An arginine on a strand near the target's N-terminus offers a binder a positive charge, a long side chain to lean against and a backbone open to hydrogen bonding. It belongs to a bacterial DUF302 domain-containing protein, and the binder facing it is a nanobody.

Target sequence: MSYFIRLSTNFKFDDAIDRMTKALQTEGFGILTDIDVKATLKEKLDVDFKKYRILGACNPSFAYKAFQVEDQIGIMMPCNVTVIEQDNGHVDISIMDPTAAFNVIENEELQPFAVELKNRLERCLTYLEEE

Starting nanobody: QVQLVESGGGLAQAGGSLRLSCAASGRSLSLYIVAWFRQPPGKEREFVAAGSWSGDETYYADSVKGRFTISRDNAKNTVYLQMNSLKPEDTAVYYCAASRIFYPSDLGRYSYWGQGTQVTVSS

The predicted pose of the binder on its target:
């Protein structure tokens, strides 16, 4: 089972981040974390890495409900989104697949939340598809 | 709008080879995952192979691993399925499908489908 769902784009890297952030907001997600992997690896290890961004997306209402049924769910949240500039010039936008990720927890009360989170995150990718 | 047209089907002998083509028009497949599915007589449609446009990510059903190869030609906007060591159970209508979102074997996630091409493998 794949743990991610991916859309490849011809957007520029920073444009892809802006567009995905707006799409997430439309579906009720705020960005709680924002990790610049390239900058971090240059700072910590003095290595050059490709443009790679990790965005932690959170819908507060869903998070609150999830905490009520699974105390440790915070280990699996926020939902990460990656934006990666690939060697071929494409910029890939990927979401975590919550149904795959939450399945490890073995708590059936989480499955309706995982399905709805997945649907909302998928719609974000759909908004960014080119015509 | 992407339109997909399969070709290259026909009659083959067991142990033989065929090469299927899936030509796309309307849009470049450069941002698409492309897959081959097949529907054997009297059975449900099943996954055969999928590949990203880069060629770095390929997936095969266990029944065809080592015998079939998915590939592409960017200049012709065409995806191929090279089918070697054909068996009678490979007899089916073969479909190509494309989607922007990467779900290689999920039939419901492909947005565009071709009309199909018949492959018949005799003993």
């Amino acid at each position: 089972m794949s743990y991610f769902i991916r859309l490849s784009t011809n957007f520029k890297f920073d444009d892809a981040i802006d567009r995905m952030t707006k799409a997430l907001q439309t579906e009720g997600f705020g960005i709680l974390t924002d990790i610049d992997v390239k900058a971090t690896l240059k700072e910590k290890l003095d290595v050059d890495f490709k443009k790679y961004r990790i965005l932690g997306a959170c819908n507060p209402s869903f998070a609150y409900k999830a905490f009520q049924v699974e105390d440790q769910i915070g280990i699996m949240m926020p939902c990460n989104v990656t934006v990666i500039e690939q060697d071929n010039g494409h910029v890939d936008i990927s979401i975590m697949d919550p149904t795959a990720a939450f399945n490890v927890i073995e708590n059936e009360e989480l499955q309706p939340f995982a399905v709805e989170l997945k649907n909302r995150l998928e719609r974000c990718l759909t908004y960014l598809e080119e015509e | 709008q992407v339109q997909l047209v399969e070709s290259g089907g026909g009659l083959a002998q067991a142990g033989g080879s065929l090469r299927l083509s899936c030509a796309a028009s309307g849009r470049s497949l450069s941002l698409y995952i492309v897959a081959w599915f097949r529907q054997p007589p009297g059975k449900e449609r099943e996954f055969v192979a999928a590949g990203s446009w880069s060629g770095d990510e390929t997936y095969y059903a266990d029944s065809v691993k080592g015998r079939f190869t998915i590939s592409r030609d960017n200049a012709k906007n065409t995806v191929y399925l090279q089918m070697n060591s054909l068996k009678p159970e490979d007899t089916a209508v073969y479909y190509c499908a494309a989607s922007r979102i990467f779900y290689p074997s999920d039939l419901g996630r492909y947005s565009y489908w071709g009309q199909g091409t018949q492959v018949t493998v005799s003993s």

Every structure and binding outcome here is a computed prediction, with nothing measured. Residues are numbered sequentially along each chain, without an antibody numbering scheme.

That arginine is the target's Arg6. At the start, the nanobody's Glu57 forms a salt bridge with it, while CDR3 runs along its strand and reaches a neighbouring helix. Each mutant is compared with the baseline, meaning the best design so far.

## R27K+L31Q+F102Q

Does R27K+L31Q+F102Q push predicted affinity up or down? Down. In the baseline, the binder's Arg27 hydrogen-bonds to the backbone of target Glu131, Leu31 rests against target Ser8, Thr9, Asn10 and His90, and Phe102 lies against target Phe4 and Arg6. The mutant has no reliable placement. Making two hydrophobic side chains polar is a plausible cause, but no single change can be blamed.

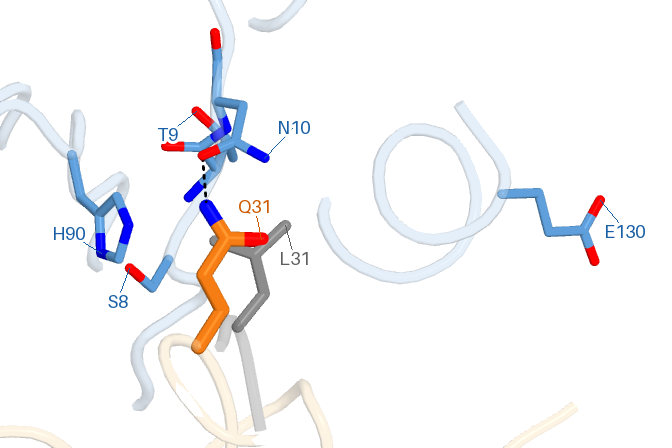
L31Q, with the old side chain in gray, the new one in orange and target residues including Ser8, Thr9, Asn10 and His90 in blue. In every panel, a dashed line is a polar contact in that particular model; the description keeps to bonds found in a majority of the models.

## R100I+R109N

What does R100I+R109N do to recognition of the target? Predicted recognition suffers. The binder's Arg100 normally lies along target Leu7 and Glu129 and hydrogen-bonds to the Ser8 backbone, while its Arg109 pairs with target Glu122. Removing positive charges beside these glutamates may be the problem, though the mutant's position is too uncertain to tell.

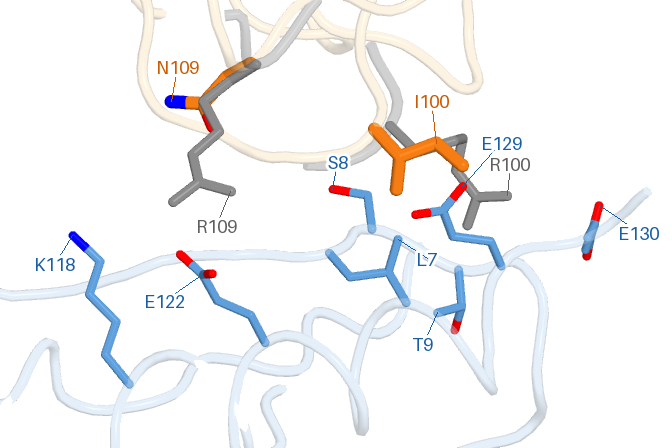
R100I+R109N laid onto the baseline's pose, near target Leu7, Ser8, Glu122 and Glu129.

## R100H

Relative to the baseline, is R100H predicted to bind more tightly or more loosely? More loosely. This change alone leaves the nanobody without a convincing docking position. Histidine is shorter than arginine and mostly neutral, so it probably cannot both cover target Leu7 and complement Glu129.

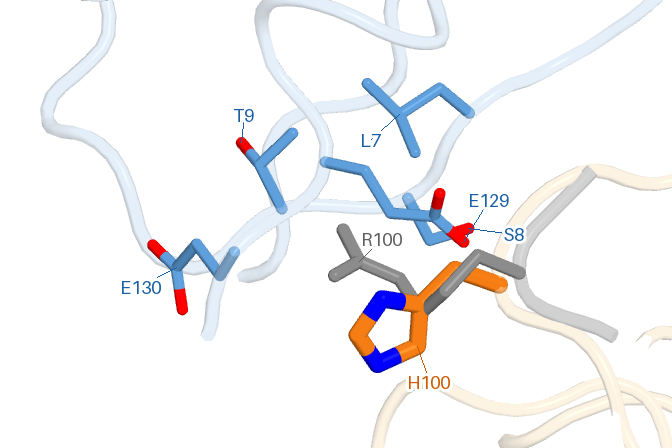
R100H beside target Leu7, Ser8, Thr9, Glu129 and Glu130.

## L107F+R109K+Y110Q

Which way does L107F+R109K+Y110Q move computed affinity? Neither way, it seems. The binder's Lys109 keeps the salt bridge to target Glu122 and avoids the arginine's close approach to the like-charged target Lys118. Binder positions 107 and 110 make no lasting contact before or after. Either positive side chain appears workable at 109, and the starting design remains the baseline.

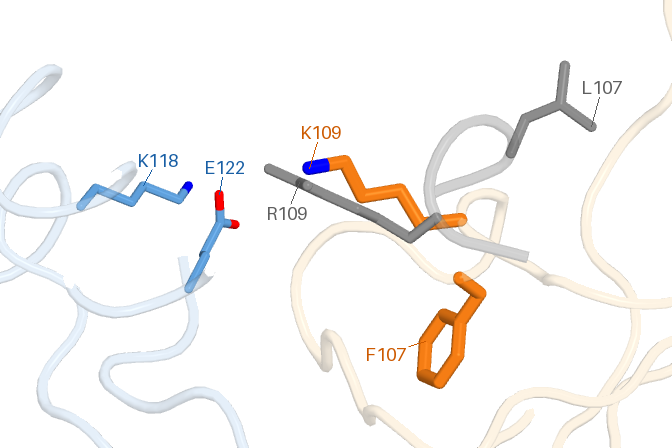
R109K and L107F, with target Lys118 and Glu122.

## R27E+S30P+S105G

How does R27E+S30P+S105G affect modelled recognition? It improves, and all three changes carry forward. The binder's Glu27 gives up the arginine's contact with target Glu131, Pro30 grazes target His90 as serine did, and Gly105 now brushes target Ser2. Elsewhere, binder Ile101 gains contact with target Leu7. The loops may be settling more favorably, but these contacts don't clearly explain the gain or single out a change.

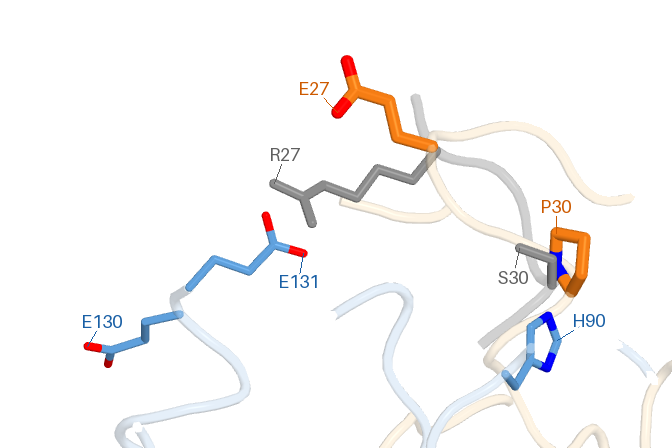
R27E and S30P, with target His90, Glu130 and Glu131.

## I101L+P104L

Should we expect I101L+P104L to be a tighter or a looser binder? Looser. The binder's Ile101 sits against target Leu7, Leu125 and Glu129, whereas leucine trades Glu129 for Ile5. Binder Pro104 rests on target Ser2 and Phe4, and its replacement finds no stable contact. Although binder Phe102 picks up target Phe4 in this comparison, losing proline's rigidity or isoleucine's branching may spoil the loop's fit.

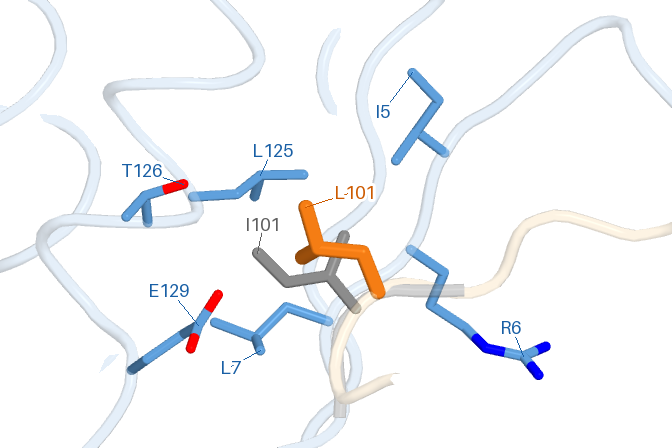
I101L among target Ile5, Leu7, Leu125 and Glu129.

## P30S+S52R

Would you guess that P30S+S52R raises or lowers predicted affinity? It raises it, and this becomes the baseline. Binder position 30 returns to serine, still only skimming target His90. Where Ser52 made no consistent contact, Arg52 forms a salt bridge with target Asp92, hydrogen-bonds to Ser8 and lies against Arg6 despite their like charges. Binder Ser54 also gains a hydrogen bond to target His90. The arginine looks like the main contributor, though this pair of changes doesn't isolate it.

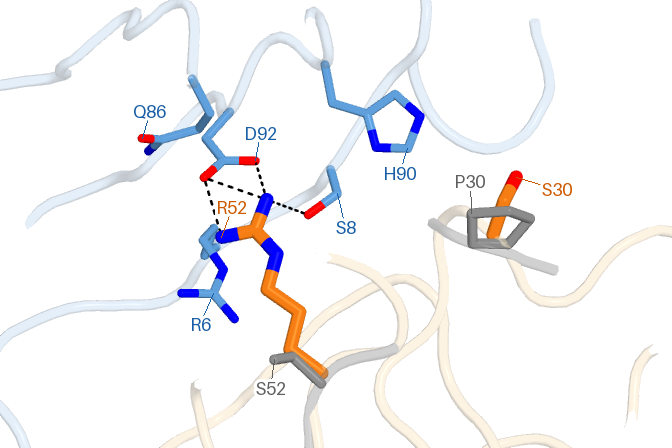
S52R and P30S, with target Arg6, Ser8, His90 and Asp92.

## R52L

What happens to predicted recognition with R52L? It suffers badly. Leucine touches target Phe4, as does binder Phe102, but the arginine's links to target Asp92, Ser8 and Arg6 disappear. Binder Ser54 also loses hydrogen bonds to target Asn88 and His90. Hydrophobic contact seems a poor substitute for this polar network.

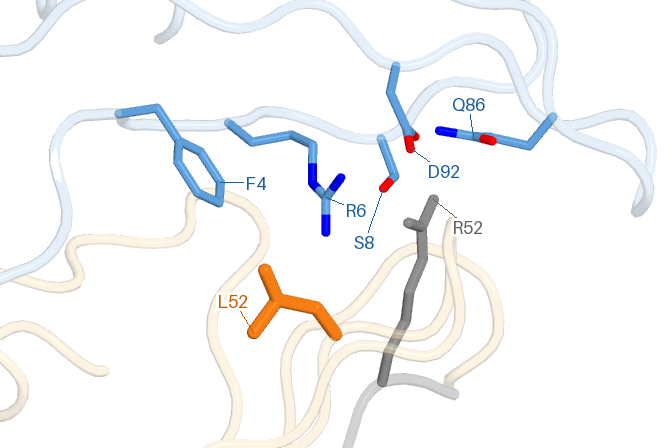
R52L near target Phe4, Arg6, Ser8 and Asp92.

## Y110M

Is Y110M modelled as tighter or looser than the baseline? Tighter, so the methionine stays. Neither side chain at binder position 110 makes sustained contact with the target. Elsewhere, binder Phe102 regains contact with target Phe4, while Ser54 loses its hydrogen bond to target His90. An indirect effect on CDR3 shape is possible, but the contacts leave the reason open.

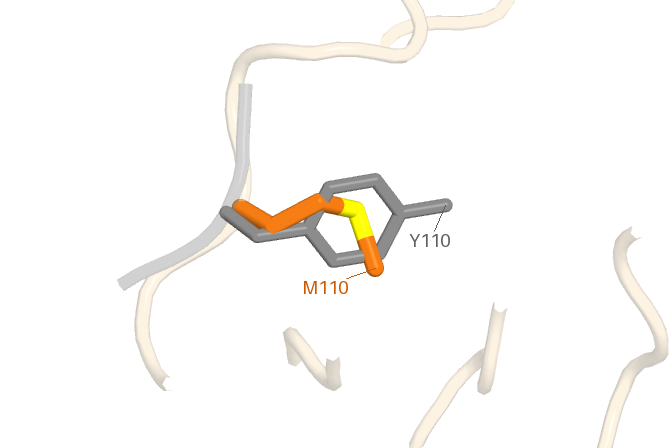
Y110M, with no target residue close enough to be drawn.

## I33M+F102Y

Does I33M+F102Y send computed affinity up or down? Far down. The binder's Tyr102 keeps its backbone hydrogen bond and packing with target Arg6 but loses Phe4. Met33 drops the isoleucine's faint contact with Arg6, and binder Leu31 picks up target Asn10. The added hydroxyl may disturb the fit between aromatic rings, although I33M could share the responsibility.

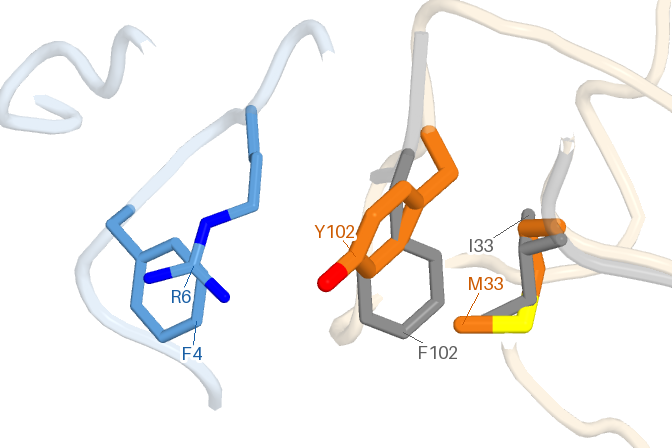
F102Y and I33M, with target Phe4 and Arg6.

## S54H+R100V+Y103I

How well is S54H+R100V+Y103I expected to recognise the target? Much less well than the baseline. The binder's His54 leans on target Asn88, and Val100 still meets target Leu7 and Glu129 and pairs with the Ser8 backbone. However, position 100 loses its charge and its hydrogen bond to the Glu129 backbone. Binder Ile103 keeps the tyrosine's contact with target Ile5 but not with Glu122. The shorter CDR3 side chains may hold the strand while loosening their grip on the helix.

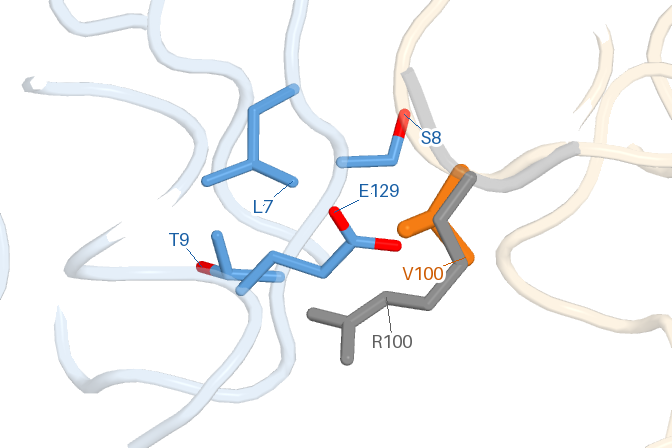
R100V beside target Leu7, Ser8, Thr9 and Glu129.

## R52H+S54Y

Is predicted binding tighter or looser with R52H+S54Y? Much looser. The binder's His52 retains a hydrogen bond to target Ser8 but loses Asp92 and Arg6. Tyr54 lacks even the serine's light touch on target Asn88 and His90, and binder Ile101 comes away from target Leu7. The missing salt bridge is a likely factor, as with R52L, though the bulky tyrosine may contribute.

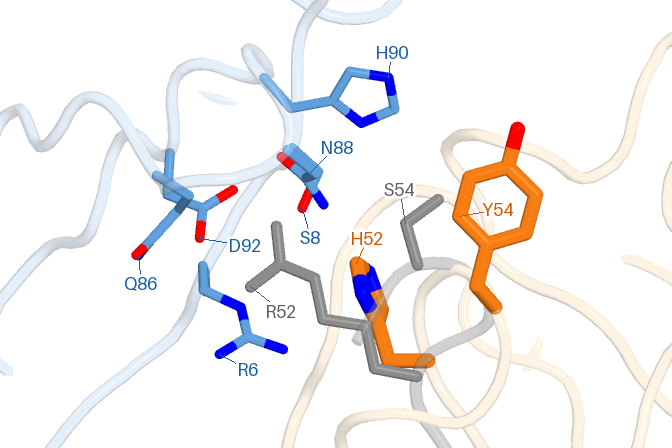
R52H+S54Y, with target Arg6, Ser8, Asn88, His90 and Asp92.

## S54I+Y103W

In which direction does S54I+Y103W shift modelled affinity? Sharply down. The baseline's Tyr103 fits against target Ile5 and Glu122, and its small Ser54 sits at the edge of target Asn88 and His90. Both replacements are bulkier and may crowd the interface, but with no dependable model of the complex, that remains a guess.

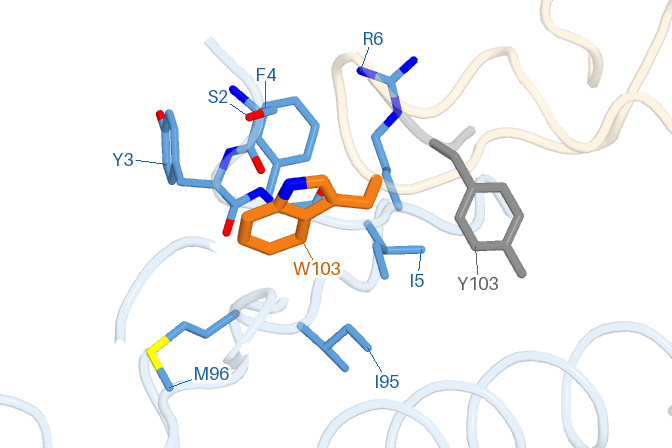
Y103W laid onto the baseline's pose, near target Tyr3, Phe4, Ile5, Ile95 and Met96.

## R100H on the current baseline

What does R100H do to predicted recognition now that the baseline has changed? It suffers again. This time the contacts can be read: the binder's His100 touches and hydrogen-bonds to target Glu129, but gives up Leu7 and the Ser8 backbone. Binder Phe102 also loses target Phe4. Arginine's advantage appears to include engaging strand and helix together.

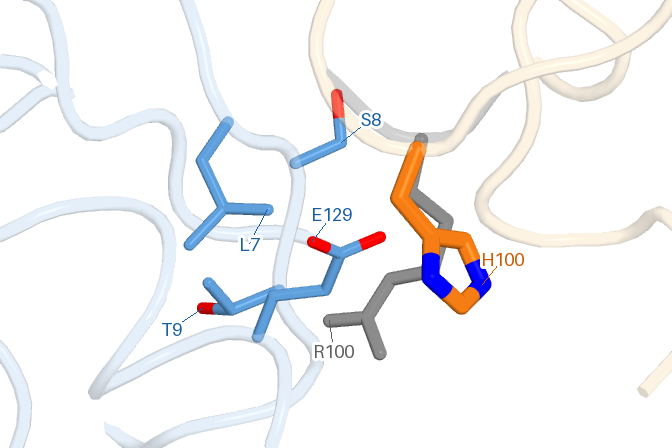
R100H with target Leu7, Ser8, Thr9 and Glu129.

## L31G

Compared with the baseline, is L31G computed to bind more tightly or more loosely? Far more loosely. The binder's Leu31 covers target Ser8, Thr9 and His90, while glycine offers only a backbone hydrogen bond to His90. New contacts appear, including binder Ser30 with target His90 and Ser54 with target Asn88, but Arg100 slips off target Leu7. These adjustments apparently cannot replace the surface that leucine buries.

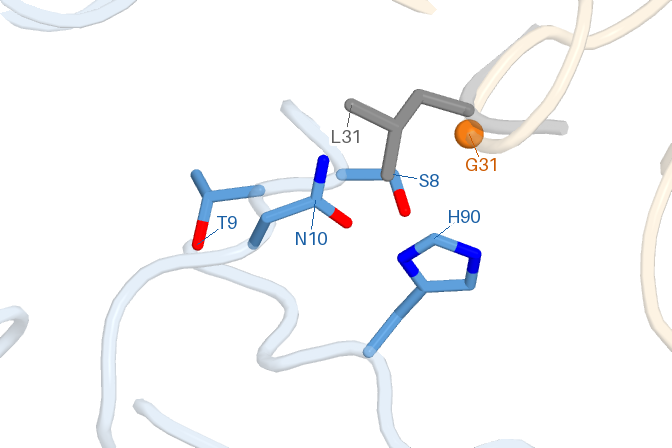
L31G beside target Ser8, Thr9, Asn10 and His90.

## R52K

Does R52K take predicted affinity higher or lower? Lower. Lysine preserves the salt bridge to target Asp92 and still sits near the positive Arg6, but it no longer nestles against that residue or hydrogen-bonds to target Ser8. The drop is smaller than with leucine, suggesting that charge supplies part of the benefit and arginine's flat, hydrogen-bonding guanidinium group adds more.

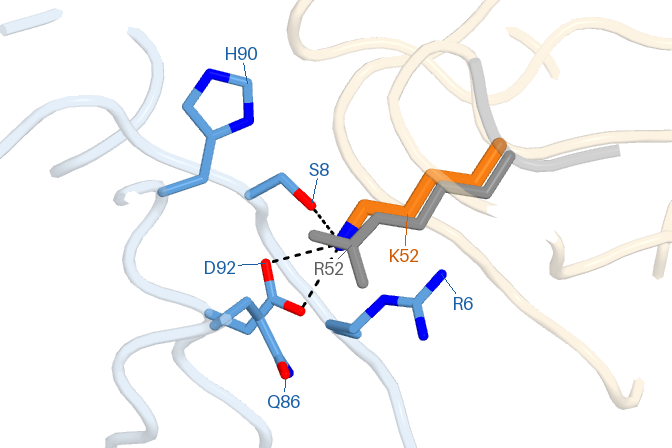
R52K near target Arg6, Ser8 and Asp92.

## F102R

How does modelled recognition respond to F102R? It falls steeply. The baseline's Phe102 lies against target Phe4 and Arg6 and pairs with the Arg6 backbone, whereas the mutant cannot be placed with any certainty. Swapping that ring for a positive charge probably sacrifices packing and adds repulsion from Arg6.

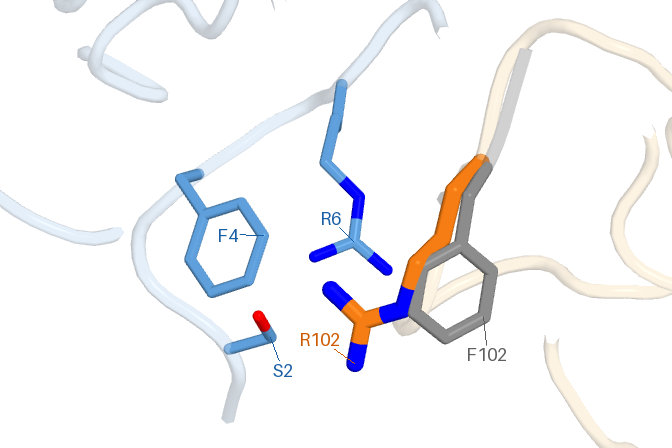
F102R with target Ser2, Phe4 and Arg6.

## L31H

Is L31H expected to be a tighter or a looser binder than the baseline? Much looser. Histidine contacts target Asn10 and hydrogen-bonds to His90, but abandons the leucine's contacts with Ser8 and Thr9. Binder Arg100 also loses target Leu7, and Phe102 loses target Phe4. As with glycine, a bond to His90 seems insufficient to make up for leucine's fit against the strand.

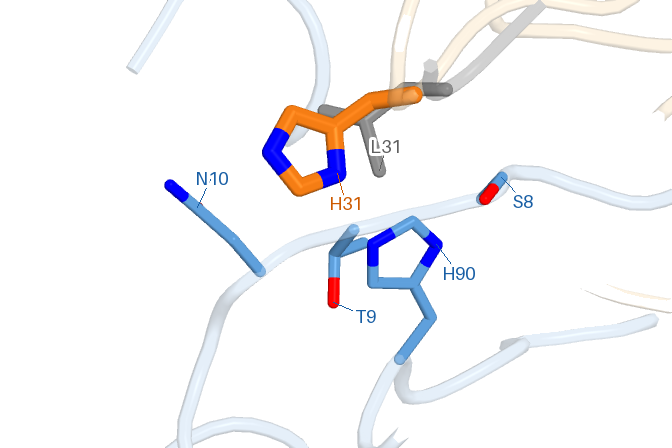
L31H beside target Ser8, Thr9, Asn10 and His90.

## What this target wants

The best design overall is the baseline established by Y110M. It carries R27E+S52R+S105G+Y110M and is predicted to bind far better than the start, with a confidently modelled interface.

Final nanobody: QVQLVESGGGLAQAGGSLRLSCAASGESLSLYIVAWFRQPPGKEREFVAAGRWSGDETYYADSVKGRFTISRDNAKNTVYLQMNSLKPEDTAVYYCAASRIFYPGDLGRMSYWGQGTQVTVSS

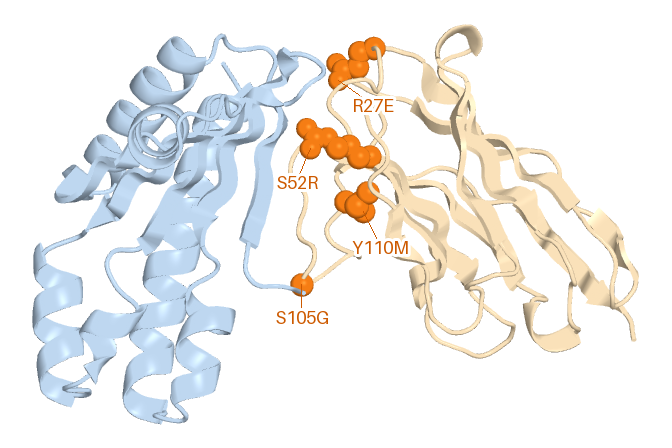
The whole final complex, with the target in pale blue, the binder in pale orange and the side chains that differ from the start as orange spheres.

The predictions favor a CDR3 that follows the target's strand while reaching its helix. The binder's Phe102 supplies a nonpolar ring against target Phe4 and Arg6, plus backbone pairing. Arg100 spans target Leu7, Ser8 and Glu129. Ile101, Tyr103 and Pro104 complete the packing, though each is only tested alongside other changes. At binder position 109, either arginine or lysine can pair with target Glu122.

Outside CDR3, the models prefer a hydrophobic leucine at binder position 31, over target Ser8, Thr9 and His90. They also favor arginine at 52, where it links target Asp92, Ser8 and Arg6. Binder Glu57 keeps its salt bridge to Arg6, but no mutant tests it.

The predictions argue against removing the charge at 52, putting histidine at 100, making 102 polar or charged, and trading Leu31's packing for a hydrogen bond. Every mutant with a larger residue at 54 also fares much worse, always in company with other changes, so serine is the cautious choice there.